The target is a carboxypeptidase regulatory-like domain-containing protein from Sphingobacterium.

Target sequence: MKKLVTLITFCLMYLFSFAQGNVEVKGKVTDENGQAIAKAEVVINNTTHTLTTNEKGEFSINLPEGKYVIKVSKLAYGTKRVVLEVVSDTQVDVSLEKIKRSKTSRA

Starting antibody Fv, with the heavy and light chains each numbered sequentially: VH: EVKLQESGGGLVQPGGSLKLSCATSGFTFSTSNMYWVRQTPEKRLEWVAYIYSKGNFTYYPDTVKGRFTISRDNAKNTLYLQMSRLKSEDTAMYYCARDNEDIGIDYWGQGTTVTVSS VL: DIVLTQSPSSLSASLGDTITITCHASQNIRYFLSWYQQKPGNIPKLLIYKAILLHTGVPSRFSGSGSGTGFTLTISSLQPEDIATYYCQQEIQDSVTFGGGTKLEIK

Modelled complex:
């Protein structure tokens, strides 16, 4: 009796803890022409979360409320860091530009 | 041209403090993230601080967290490293370095030497 | 922390040789790896970023390969000016780490 009640209580506390404070963060990654970038790397600082975008350039993750930096990059493209305050339903859109051979040209 | 010039190094006793500066020119400092990286006498490279262009985020390895503070003055194009409670293992050449968002660390200063010795 | 283990720690080779230097990451770092060259008495210089991309002005005899946990720097047609210590560096998060270095000498 006590062991079963303790196990049920632990499971409920575990489930309740897992669900609390998490907010859905959605994002989309595009190139400079607005075209979706698939398989872009999405790295969220101060977490173990590393994601890739789908064929539509989209990603989604559940995060606790808080302040984050999201690093988005793709091979042969630039990297963007986005500072994000996660408090409720959050949408983040990122545009990457292809790496240029010279950045001093016509600057 | 990109130029990074560190200063403020010297000899200090254990437990002492130093403030390093890095004067920058030849790029838009206010939009660049910056590193402090040190090289030990054994030639190992160690990151010691990172700061975002607006100064709103700073990061440190555990080896210096709580003892070192990175800061910047975007009006003066200058990066700083405040070091306190210095230890002998903090002896190194200290570089400031520019983080190019597309590439990574692409420019290093000439360095300033910090020696912590009793 | 993510540990980078370089191999070998030192290397002696002849002019014109092709040599390889490896870097092993303790965790999957995708392609977030850079290679630096430090000639005696000089500051480090970026060679390769995102594992495979040559930085501007770097000779094409330098090449990088790998992803995940295993990475290689290759120097073909070894020249006298290639005497240096080579470092790998990861940047998957804003917290970077460096390999221990590989000292290259010409015999």
């Amino acid at each position: 009796m006590k062991k079963l009640v303790t196990l049920i209580t632990f499971c409920l506390m575990y489930l309740f803890s897992f669900a609390q404070g998490n907010v859905e963060v959605k994002g989309k990654v595009t190139d400079e022409n607005g075209q979706a970038i698939a398989k872009a790397e999405v790295v969220i600082n101060n977490t173990t979360h590393t994601l890739t975008t789908n064929e539509k350039g989209e990603f989604s993750i559940n995060l606790p409320e808080g302040k984050y930096v999201i690093k988005v990059s793709k091979l042969a493209y630039g990297t963007k860091r986005v500072v994000l305050e996660v408090v409720s339903d959050t949408q983040v859109d990122v545009s990457l530009e292809k790496i240029k051979r010279s950045k001093t040209s016509r600057a | 041209e990109v130029k990074l010039q560190e200063s403020g190094g010297g000899l200090v006793q254990p437990g002492g403090s130093l403030k390093l500066s890095c004067a920058t020119s030849g790029f838009t400092f206010s939009t660049s993230n910056m590193y402090w990286v040190r090289q030990t006498p054994e030639k190992r490279l160690e990151w010691v601080a990172y700061i975002y262009s607006k100064g709103n985020f700073t990061y440190y390895p555990d080896t210096v967290k709580g003892r070192f503070t990175i800061s910047r003055d975007n009006a003066k194009n200058t990066l700083y490293l405040q070091m306190s409670r210095l230890k002998s293992e903090d002896t190194a050449m200290y570089y400031c370095a520019r983080d190019n968002e597309d590439i990574g660390i692409d420019y290093w200063g000439q360095g300033t030497t910090v020696t912590v010795s009793s | 922390d993510i540990v980078l283990t370089q191999s070998p720690s030192s290397l002696s080779a002849s002019l014109g040789d092709t040599i390889t230097i490896t870097c092993h990451a303790s965790q999957n770092i995708r392609y977030f790896l850079s290679w630096y060259q430090q000639k005696p008495g000089n500051i480090p210089k970026l060679l390769i970023y995102k594992a495979i991309l040559l930085h501007t002005g770097v000779p094409s005899r330098f090449s990088g390969s790998g992803s995940g946990t295993g990475f290689t720097l290759t120097i073909s047609s070894l020249q006298p000016e290639d005497i240096a210590t080579y470092y790998c560096q990861q940047e998957i998060q804003d917290s970077v780490t460096f390999g221990g270095g590989t000292k290259l000498e010409i015999k």

All structures and binding effects described here are computed, not measured.

The first trial swaps Y to F at heavy position 52 and R to T at light position 30. Predicted binding is reduced. In the starting design, heavy Y52 rests against target V69, R81 and V83, while light R30 forms a salt bridge with target E41. The swaps remove a hydroxyl and a positive charge, but the new complex cannot be modelled with confidence, so neither can be singled out. The starting design stays.

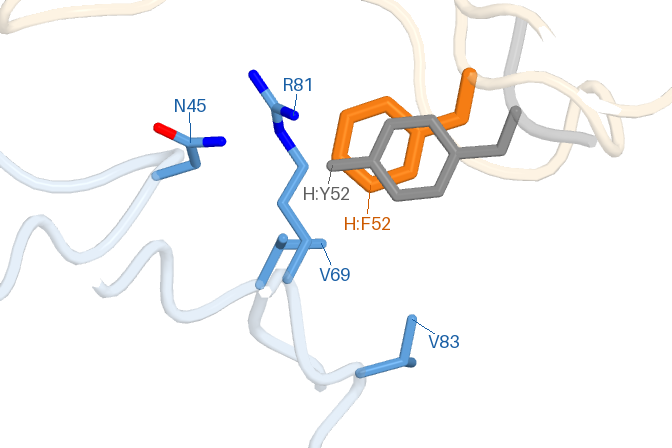
Y to F at heavy position 52 near target N45, V69, R81 and V83, with the old side chain gray, the new one orange and target residues blue. Throughout, dashed lines are the polar contacts of just the one model drawn; the text follows the consensus of the predictions, so the two can differ.

Trial 2 swaps G to Y at heavy position 55 and Q to F at light position 93. The pair improves predicted binding. Heavy G55, in CDR-H2, has no lasting contact, whereas tyrosine reaches target V83. Light Q93, in CDR-L3, only grazes the target, whereas phenylalanine settles against its V43, T48 and T50. Both rings plausibly help by covering nonpolar surface, including the threonine methyl groups, though this trial cannot divide the credit. Both swaps are carried forward.

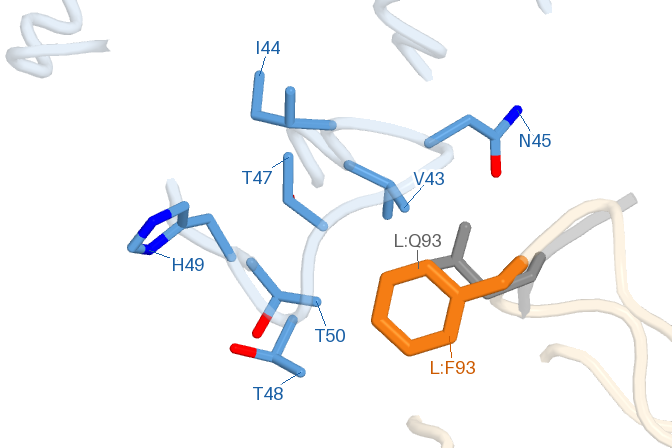
Q to F at light position 93, beside target V43, T47, T48 and T50.

Trial 3 swaps Y to F at heavy position 52 and F to E at heavy position 57. Against the best design so far, predicted binding is reduced. Heavy F52 keeps the tyrosine's contacts with target V69 and R81 and adds V83. Heavy E57 forms a salt bridge with target K67 but gives up the ring's packing on V69 and V83. An exposed charge pair may be poor compensation for uncovering two valines, although the missing hydroxyl at heavy 52 could also matter.

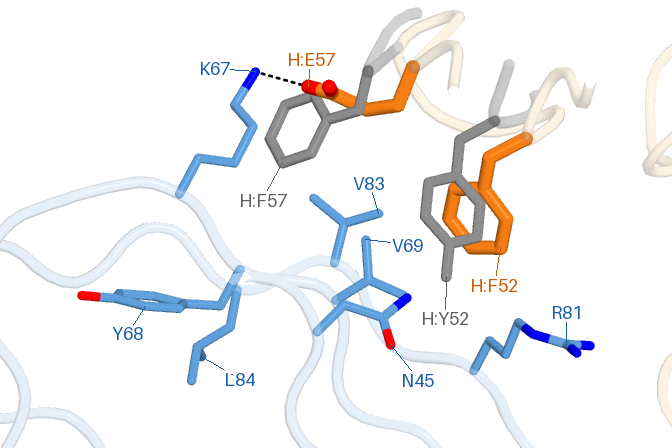
Y to F at heavy position 52 and F to E at heavy position 57, near target K67, V69, R81 and V83.

In trial 4, the swaps are F to D at heavy position 57 and L to W at light position 53. Predicted binding is greatly reduced. Beforehand, heavy F57 covers target K67, V69 and V83, and light L53 just brushes target L75 and I99. Afterward there is no reliable pose to inspect. A short, charged aspartate seems ill suited to the valines, but the bulky tryptophan may share the blame.

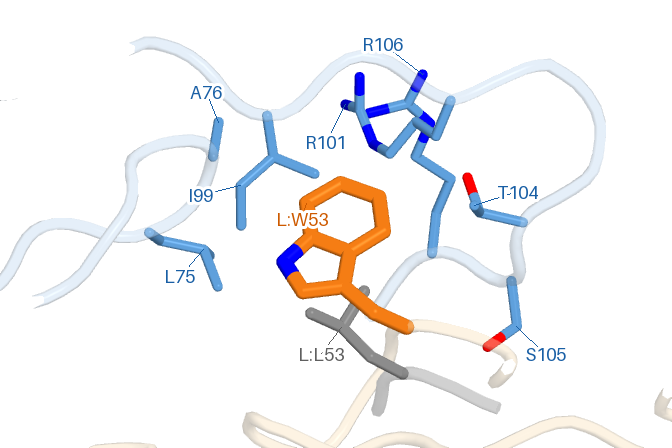
L to W at light position 53, near target L75, A76 and I99.

Trial 5 swaps D to Q at light position 94, and predicted binding is improved. The aspartate in CDR-L3 hydrogen-bonds to target N45 and forms a salt bridge with target R81. Glutamine loses that bridge but still bonds to N45, including backbone to backbone. A neutral amide may be cheaper to strip of water than a carboxylate, particularly when heavy D99 and light E91 already offer R81 negative charge. The swap joins the best design so far.

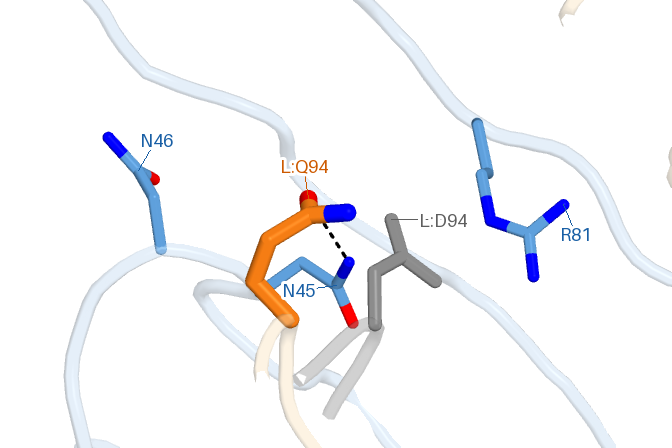
D to Q at light position 94, with target N45, N46 and R81.

Trial 6 swaps L to G at light position 53. The result is greatly reduced predicted binding. The leucine only skims target I99, and glycine makes no stable contact, which hardly explains so large a drop. Hydrogen bonds also vanish elsewhere, from heavy E101 to the target R81 backbone and from light Y31 to target S73. Glycine may loosen CDR-L2 and shift the wider fit.

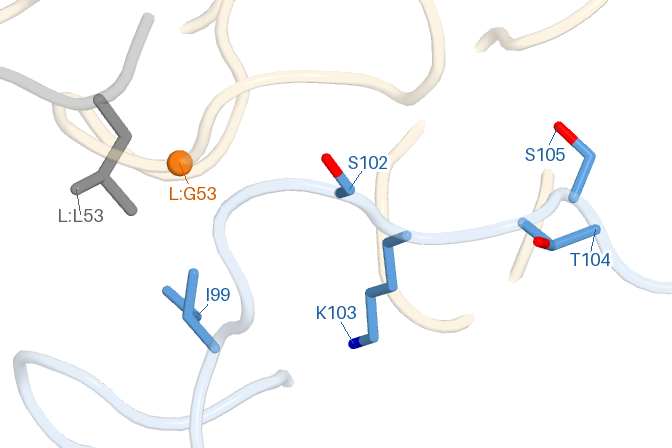
L to G at light position 53, near target I99, S102 and K103.

Trial 7 swaps I to S at light position 52, leaving predicted binding essentially unchanged. The isoleucine leans on target L75, and the smaller, polar serine loses that contact. Meanwhile heavy Y50 gains a hydrogen bond to target R81. The packing at light 52 appears dispensable, or is offset by that gain. The swap is not kept.

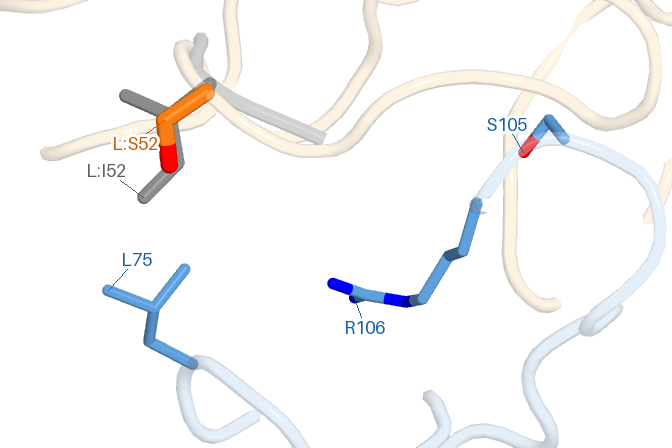
I to S at light position 52, with target L75, S105 and R106.

Trial 8 swaps F to Y at heavy position 57 and E to Q at light position 91. Together they leave predicted binding sharply reduced. The ring at heavy 57 moves from target K67, V83 and L84 to V69 and V83, and heavy Y55 loses target L84. Light Q91 retains the backbone hydrogen bond to target K71 but cannot make the glutamate's salt bridge with R81. Either the shifted ring or the lost charge could be responsible.

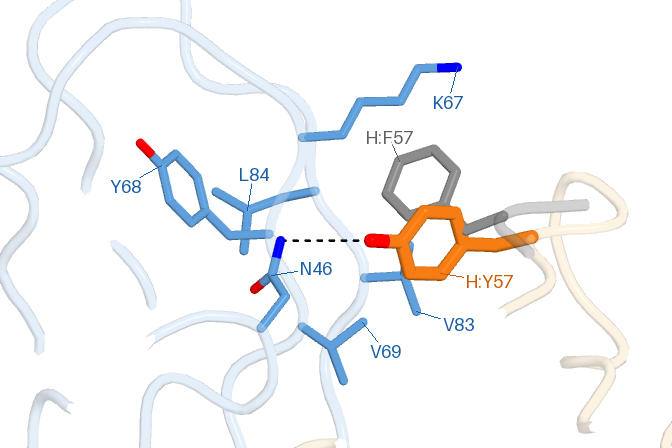
F to Y at heavy position 57, near target K67, V69, V83 and L84.

In trial 9, the swaps are Y to G at heavy position 52 and Q to F at light position 94. Predicted binding is reduced by a wide margin. Glycine gives up the tyrosine's hydrogen bond to target N45 and its packing on V69 and V83. Light F94 touches a broad patch, including target V43, V69, K71 and R81, but loses the glutamine's hydrogen bonds to N45. Extra surface contact apparently cannot make up for a missing ring and lost polar partners.

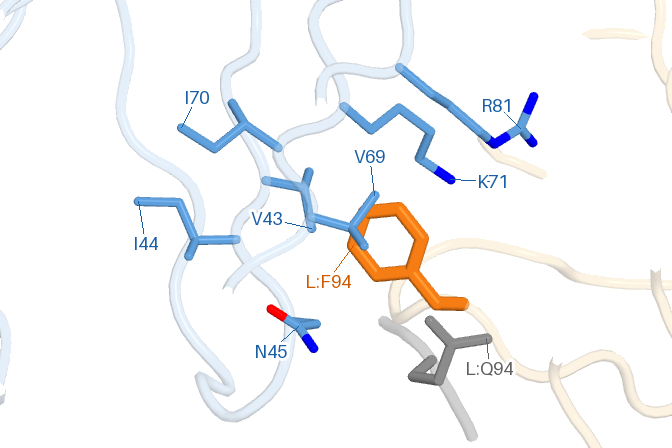
Q to F at light position 94, among target V43, N45, V69, K71 and R81.

Trial 10 swaps Y to F at light position 31 and L to F at light position 53. Here predicted binding is improved. Light F31, in CDR-L1, still lies against target E41, S73, K74 and L75, though without the hydroxyl's hydrogen bonds to S73 and the K74 backbone. Light K50 now bonds to that backbone instead. Light F53 packs against target L75 and I99, where leucine made only glancing contact. Better cover of these hydrophobic residues is a plausible reason, but the two swaps are not separated. Both are carried forward.

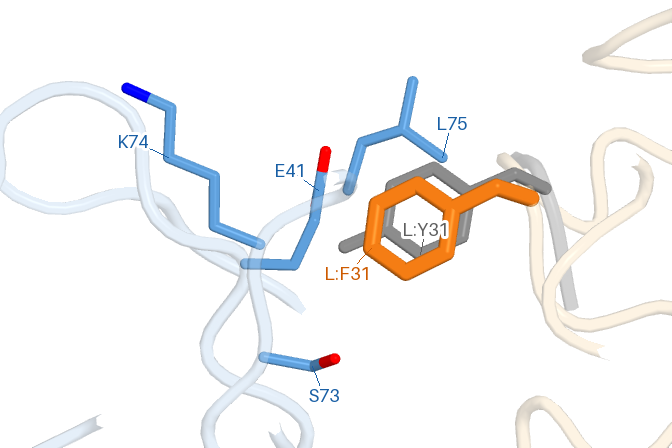
Y to F at light position 31, against target E41, S73, K74 and L75.

Trial 11 swaps Y to G at heavy position 55, which reduces predicted binding. The tyrosine's packing on target V83 and L84 disappears, and glycine offers nothing in its place. Nearby, heavy K54 loses target V83 and heavy Y52 loses its bond to target N45. This isolates one half of trial 2 and suggests that the tyrosine contributes in its own right, perhaps also by steadying CDR-H2.

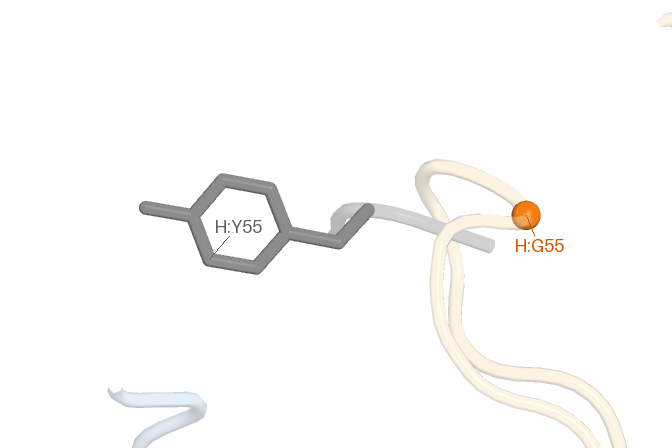
Y to G at heavy position 55, with the old binder laid onto the new pose and no target residue close enough to draw.

Trial 12 swaps D to L at heavy position 102. Predicted binding is about the same. The aspartate in CDR-H3 hydrogen-bonds to the target T79 backbone, whereas leucine rests on target G78 and I99, seemingly an even trade. The salt bridge from light E91 to target R81 also disappears, so losing it need not be costly. The aspartate stays.

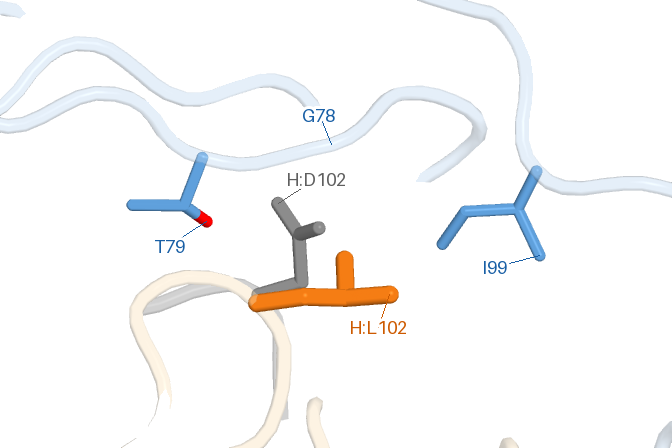
D to L at heavy position 102, with target G78, T79 and I99.

Trial 13 swaps Y to I at heavy position 52 and Q to D at light position 94. The combination gives reduced predicted binding. Heavy I52 holds on to target V69 but loses V83 and the hydrogen bond to N45. Light D94 gains salt bridges with target K71 and R81 but lacks the backbone-to-backbone bond with N45. The result fits the preference for glutamine in trial 5, though the smaller side chain at heavy 52 may explain it too.

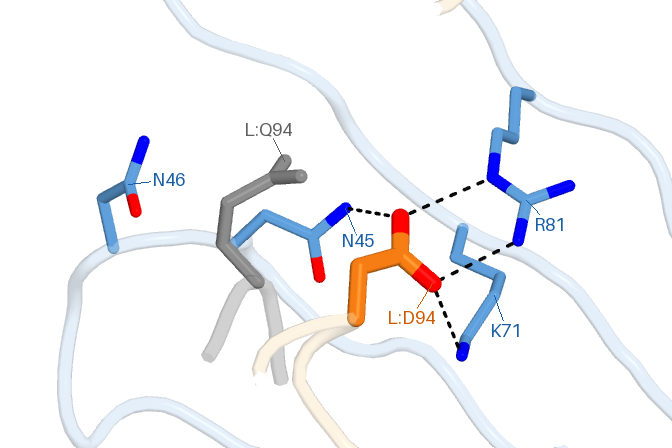
Q to D at light position 94, with target N45, N46, K71 and R81.

Trial 14 swaps F to V at heavy position 57, and predicted binding is strongly reduced. Phenylalanine spans target K67, V83 and E85, while valine reaches only V83. Heavy K54 and Y55 also lose their contacts with target V83 and L84, respectively. Since valine is itself hydrophobic, the size and flat face of the ring seem to matter, probably for supporting the neighboring residues as well.

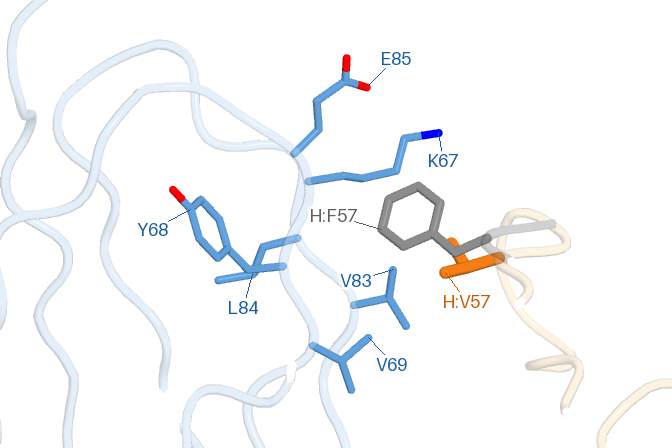
F to V at heavy position 57, near target K67, V69, V83 and E85.

Trial 15 swaps F to W at light position 32 and I to T at light position 52. Predicted binding is much reduced. Tryptophan hydrogen-bonds to target E41, keeps K71 and S73 and reaches T79, but loses the phenylalanine's packing on E41 and V43. Threonine lets go of target L75, and light K50 loses its bond to the target K74 backbone. Because serine at light 52 is tolerated, the larger ring is the likelier cause, though it is not tested alone.

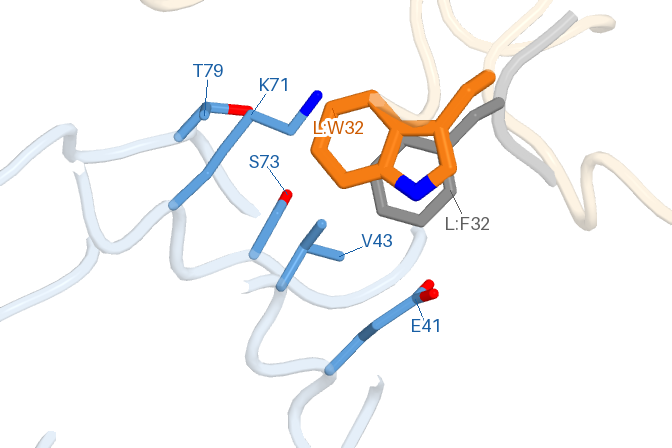
F to W at light position 32, among target E41, V43, K71, S73 and T79.

The best design overall comes from trial 10 and carries heavy Y55 with light F31, F53, F93 and Q94. Its predicted binding is greatly improved over the start, and its interface is modelled with confidence.

Final sequence: VH: EVKLQESGGGLVQPGGSLKLSCATSGFTFSTSNMYWVRQTPEKRLEWVAYIYSKYNFTYYPDTVKGRFTISRDNAKNTLYLQMSRLKSEDTAMYYCARDNEDIGIDYWGQGTTVTVSS VL: DIVLTQSPSSLSASLGDTITITCHASQNIRFFLSWYQQKPGNIPKLLIYKAIFLHTGVPSRFSGSGSGTGFTLTISSLQPEDIATYYCQQEIFQSVTFGGGTKLEIK

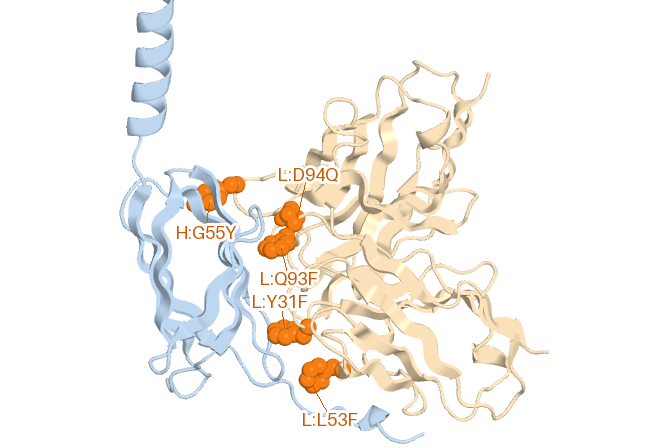
The final complex, with the target pale blue, the binder pale orange and the side chains that differ from the start as orange spheres.

Against this target, the predictions favor aromatic rings over its exposed nonpolar patches. Heavy Y52, Y55 and F57 cover the strands around target V69, V83 and L84, with single swaps supporting the rings at 55 and 57. Light F31, F32, F53 and F93 cover target V43, T50, S73, L75 and I99, though their individual contributions are less certain. Among the polar contacts, neutral light Q94 is favored at target N45, and the best design retains light R30 opposite target E41, and heavy D99 and light E91 opposite target R81. Light 52 tolerates serine and heavy 102 tolerates leucine.

The predictions argue against glycine at heavy 55 or light 53 and a small side chain at heavy 57. Less firmly, they disfavor acids at heavy 57, replacing heavy Y52 and enlarging light F32. An added salt bridge is no assurance of better predicted binding, especially when it costs packing or a backbone hydrogen bond.